# Mutating a nanobody against an IS110-like transposase domain

The target was an IS110-like transposase N-terminal domain-containing protein from Actinomycetes. The sequence used may represent a single domain of it.

Target sequence: MVALGIDAHKHNHTVVAVDDLGRKLGERTSGTTTPDHLQLVIWAEWFGADRRWAVEDCRHLPRLLERDLLTAGEQIVRVPPKLMAHARDGARSYGKSDPIDALAVARAALREPDLPAGA

Starting nanobody: QVQLQESGGGLVQAGGSLRLSCAAAGRTFSIDMMGWFRQAPGKEREFVGTMDLGSGDTYYADSVKGRFIISRDNAKNTVYLQMNSLKPEDTAVYYCAALAEDRETGTLTTYWGQGTQVTVSS

The site combined a helical stretch of the target (Q39, I42, W43, E45, W46, F47) with nearby loops and strands, including R23, L25 and R28. Numbering runs sequentially along each chain and follows no antibody scheme.

At the start, nanobody residues M33, T50, A97, L99 and T110 lay against target W46, while nanobody Y59 rested on target V2, D19, L25 and F47. Each mutant was built from and compared with the parent sequence, meaning the best design up to that point. All structures and outcomes here are a model's predictions, with nothing measured at the bench.

1. L53W/D57V was predicted to be advantageous. In CDR2, D57 had made no lasting contact, whereas valine settled against target L25, a natural partner for a small hydrophobic side chain. Nanobody F37 also gained contact with target W46. Position 53 had no steady partner before or after, so valine is the likelier contributor, though it was not tested alone. Both mutations entered the parent sequence.

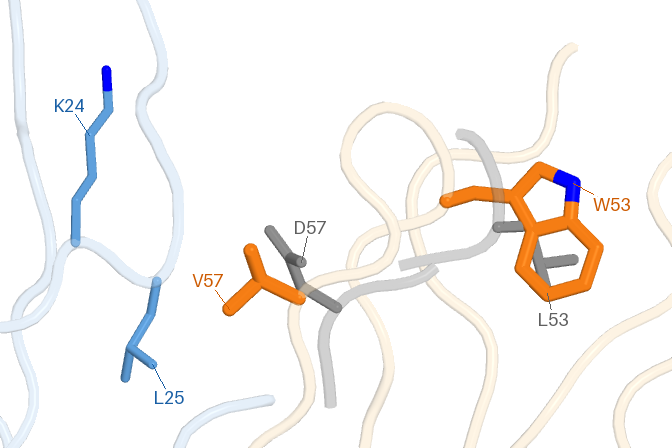
D57V and L53W with target K24 and L25, showing old side chains in gray, new ones in orange and target residues in blue. Throughout, dashed lines are the polar contacts of just the one model drawn; some don't hold up in repeat predictions, and the text doesn't count them.

2. T107Y/T110Q was predicted to be tolerated, with no net change. In CDR3, tyrosine leaned on target Q39, which threonine had only grazed. Q110 kept a hydrogen bond to target W46 while shifting its packing to target I42. The added contacts brought no clear benefit, and the parent sequence stayed as it was.

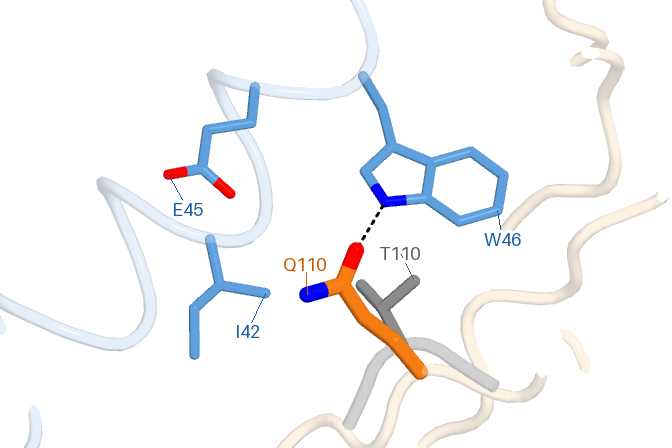
T110Q beside target I42, E45 and W46.

3. The prediction for D52N/T110Q was advantageous. D52 had only brushed target L25 and G26, but asparagine hydrogen-bonded to the L25 backbone, plausibly because its amide can donate a hydrogen bond where aspartate cannot. Q110 again reached target I42 and W46. Elsewhere, nanobody V57 met target R23, and nanobody Y59 bonded to the backbone of target M1. Comparison with mutant 2 suggests that N52 mattered, alone or together with Q110. Both were carried forward.

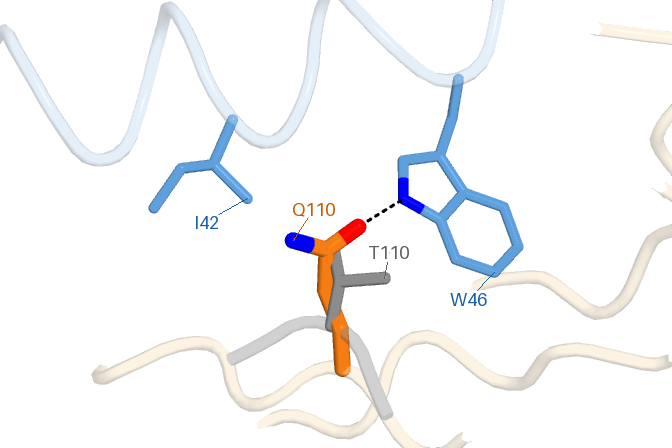
T110Q with target I42 and W46.

4. T107S/Q110I came out as tolerated, predicted to be level with the parent sequence, and was not kept. Serine, like threonine, scarcely reached target Q39. Isoleucine held on to target I42 but gave up the hydrogen bond to W46, suggesting that this bond was dispensable.

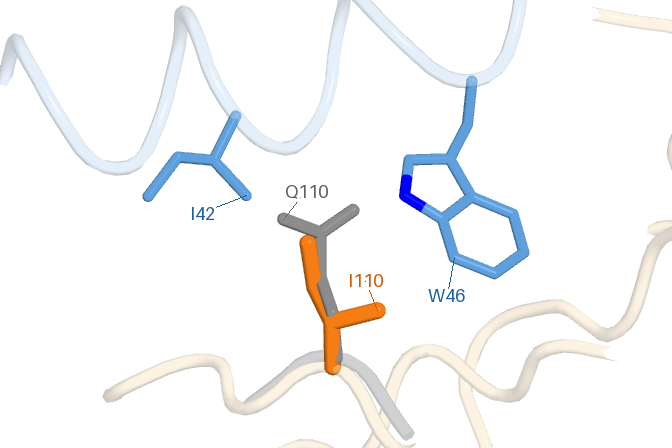
Q110I with target I42 and W46.

5. A98V/L108E was predicted to be damaging. L108 had nestled against target R28, Q39 and W43, with its backbone hydrogen-bonded to Q39. Glutamate traded all this for a salt bridge to R28. Nanobody D32 also paired with that arginine, but nanobody E101 lost its own bridge to it. Position 98 stayed marginal, so lost packing at 108 is a likely cause.

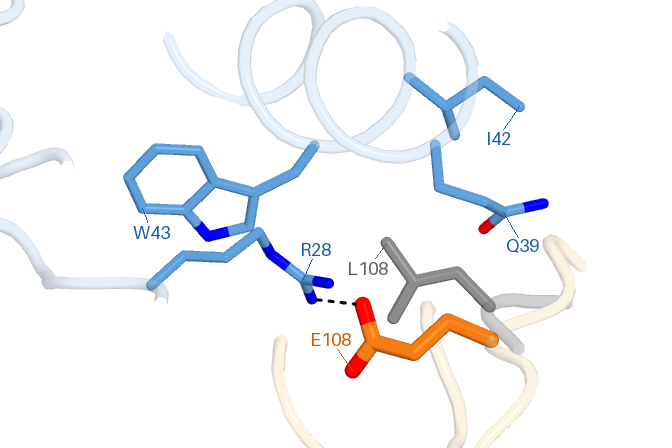
L108E among target R28, Q39, I42 and W43.

6. At the same positions, A98L/L108F was predicted to be tolerated, with no gain. Phenylalanine preserved leucine's contacts and added target I42, while L98 only skimmed target W46. A nonpolar ring apparently could stand in for leucine, but the parent sequence was retained.

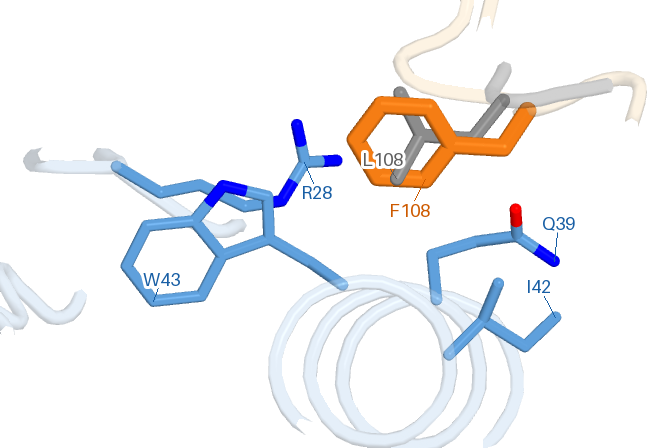
L108F among target R28, Q39, I42 and W43.

7. G35H/L108Y was predicted to be severely damaging. The nanobody could not be placed reliably, leaving no new contacts to interpret. G35, in CDR1, had sat at the edge of target W46, where histidine may not fit. Tyrosine's hydroxyl could also have been unwelcome in leucine's place near target W43.

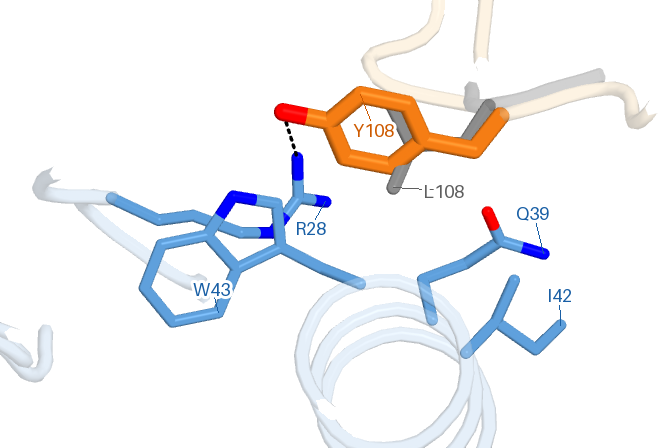
L108Y with target R28, Q39, I42 and W43.

8. For V57Y/Q110T, the predicted effect was damaging. Tyrosine kept valine's contact with target R23 but lost L25, perhaps being too long for that spot. Restoring T110 preserved the hydrogen bond to target W46 but gave up I42. Nanobody E101 and G106 also lost their links to target R28.

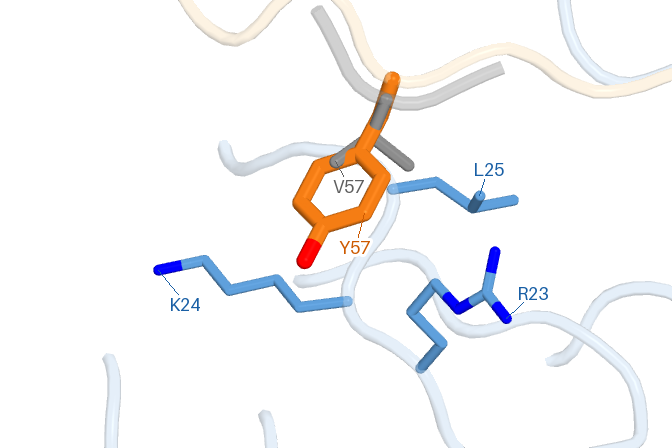
V57Y beside target R23, K24 and L25.

9. T50A/L99N was predicted to be highly damaging, and no dependable binding pose emerged. In the parent sequence, T50 touched target W46 and hydrogen-bonded to its backbone, while L99 lay against target W43 and W46. Alanine lacks the hydroxyl, and polar asparagine is a poor match for two aromatic rings, so either could have contributed.

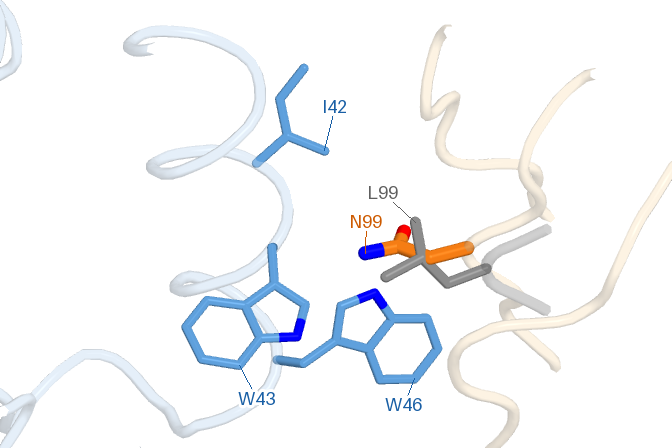
L99N with target I42, W43 and W46.

10. The prediction for D32Q/L99F was severely damaging. Phenylalanine contacted target I42 and W43 but left W46, and position 32 lost its faint touch on W43. Further along CDR3, E101 and G106 lost their bonds to target R28, and L108 its bond to target Q39. The larger ring may have displaced the loop.

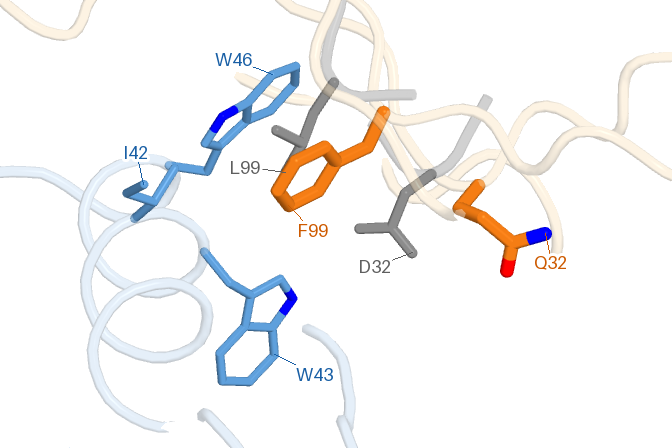
L99F and D32Q with target I42, W43 and W46.

11. M33V/Q110V was predicted to be damaging. Methionine in CDR1 had spanned target W46 and F47, but valine reached only W46. V110 also lay on that tryptophan, without glutamine's hydrogen bond or its contact with target I42. Both replacements may simply have been too short.

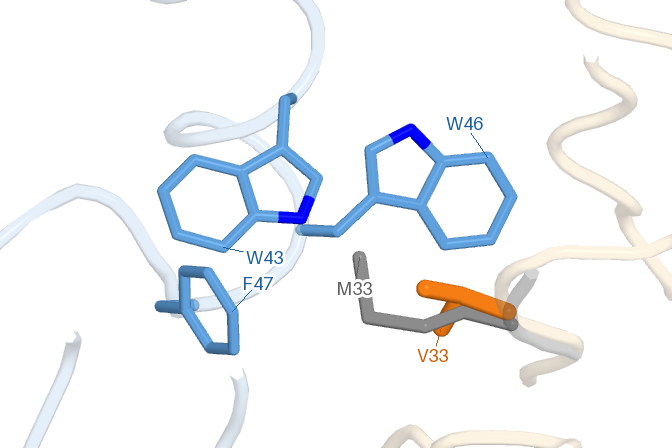
M33V beside target W43, W46 and F47.

12. N52H/L108W came out as highly damaging in the prediction. Tryptophan kept the same target partners as leucine, whereas histidine lost the hydrogen bond to the target L25 backbone. Nanobody Y59 also lost its bond to target M1. This points toward position 52, although the contacts do not fully explain so large a drop.

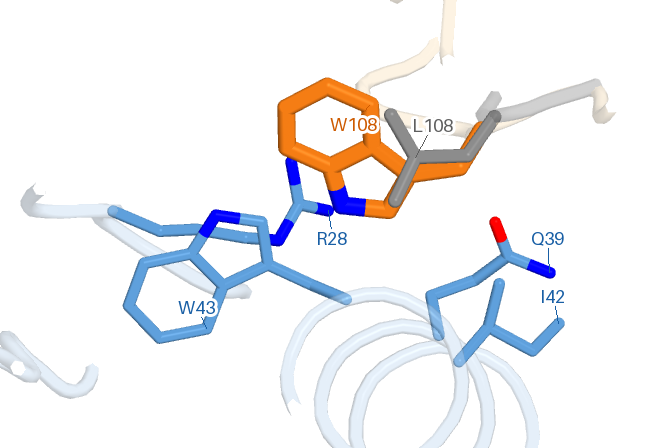
L108W among target R28, Q39, I42 and W43.

13. A97D/L99V was predicted to be severely damaging. Both original residues had rested on target W46, but the nanobody now adopted a different pose, with D97 salt-bridged to target R67 and V99 against target R67 and L70. Placing a charge beside the tryptophan while shortening the leucine probably made the original site unfavorable.

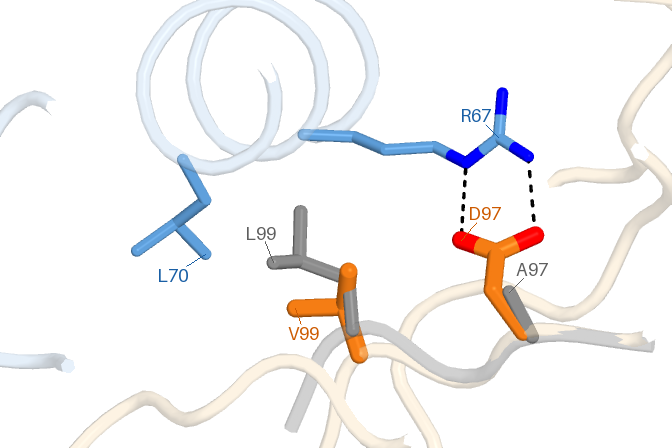
L99V and A97D with target R67 and L70, with the parent nanobody overlaid on the mutant's pose.

14. With A98F/L108D, the predicted result was damaging. Aspartate, like glutamate earlier, exchanged leucine's packing and backbone hydrogen bond for a salt bridge to target R28. That arginine gained nanobody D32 as a partner but lost E101 and G106. Even phenylalanine at 98 hardly reached target W46, again pointing toward position 108.

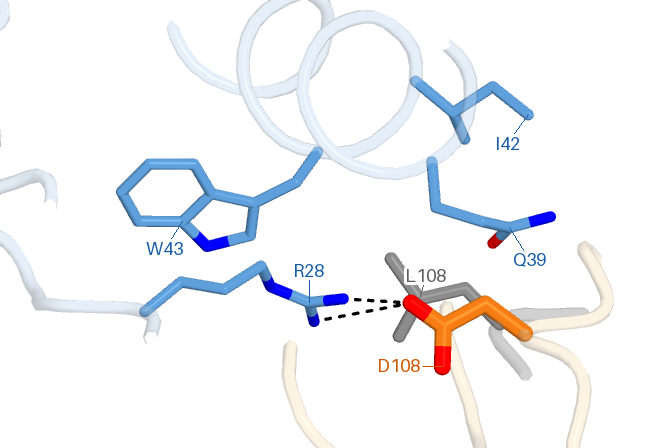
L108D among target R28, Q39, I42 and W43.

15. G106K/Q110H was predicted to be damaging. Histidine kept glutamine's contacts and added packing on target W46 and a hydrogen bond to target E45. Lysine, however, lost glycine's backbone bond to target R28 and found no steady partner, and the salt bridge from nanobody E101 disappeared too. A positive charge near R28, or the loss of glycine's flexibility, may have outweighed any gain.

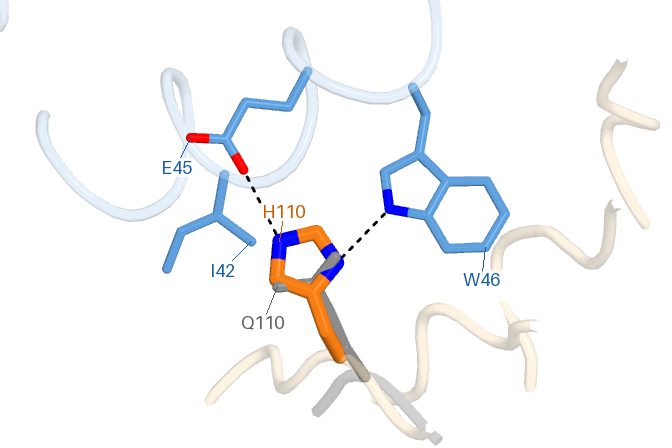
Q110H beside target I42, E45 and W46.

16. T50I/L99V was predicted to be highly damaging, with no trustworthy placement of the nanobody. Isoleucine cannot reproduce threonine's side-chain hydrogen bond to the target W46 backbone, and valine has less reach than leucine toward target W43 and W46. Hydrophobic character alone was apparently insufficient.

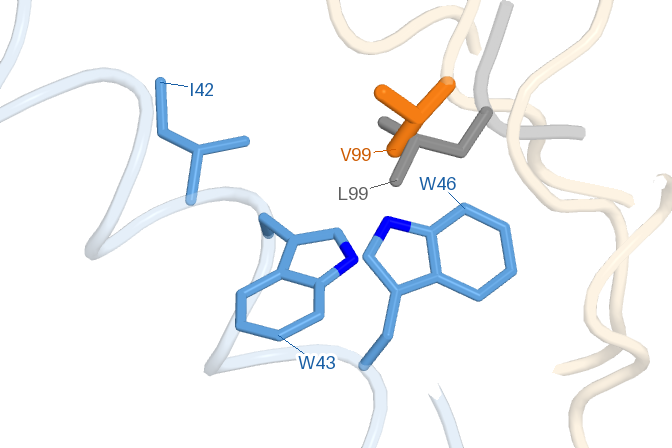
L99V with target I42, W43 and W46.

The best design was mutant 3, carrying D52N/L53W/D57V/T110Q relative to the start. Together, these mutations were predicted to be strongly advantageous, and the interface was modelled with confidence.

Final nanobody: QVQLQESGGGLVQAGGSLRLSCAAAGRTFSIDMMGWFRQAPGKEREFVGTMNWGSGVTYYADSVKGRFIISRDNAKNTVYLQMNSLKPEDTAVYYCAALAEDRETGTLTQYWGQGTQVTVSS

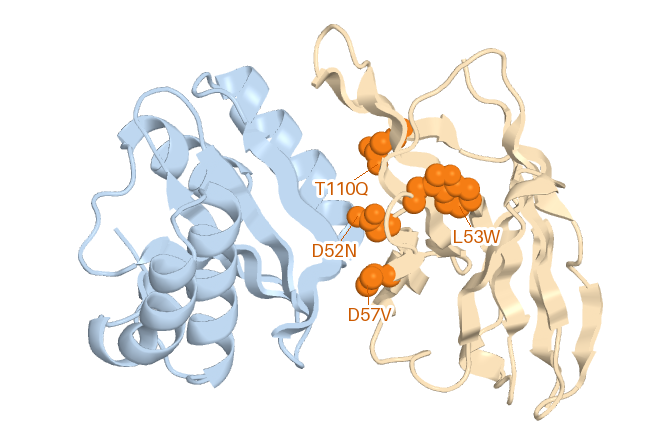
The final complex, with the target in pale blue, the nanobody in pale orange and the side chains of D52N/L53W/D57V/T110Q as orange spheres.

The predictions favored a close, largely hydrophobic fit around target W43, W46 and F47, supplied by nanobody M33, F37, F47, T50, A97 and L99. Along the target strands, they favored a neutral amide at nanobody position 52 and a compact hydrophobic residue at 57, alongside Y59 and the salt bridge from K65 to target D20. In CDR3, leucine or phenylalanine suited 108, glutamine or isoleucine suited 110, and E101 and G106 held target R28.

Because mutations came in pairs, individual preferences remain inferences. Still, every mutant that replaced L99 or T50 was predicted to be severely damaging. The predictions also argued against acidic residues at 97 or 108, a shorter side chain at 33, and added bulk at 35, 52, 57 or 106. They favored preserving the packing and backbone hydrogen bonds over exchanging them for new salt bridges.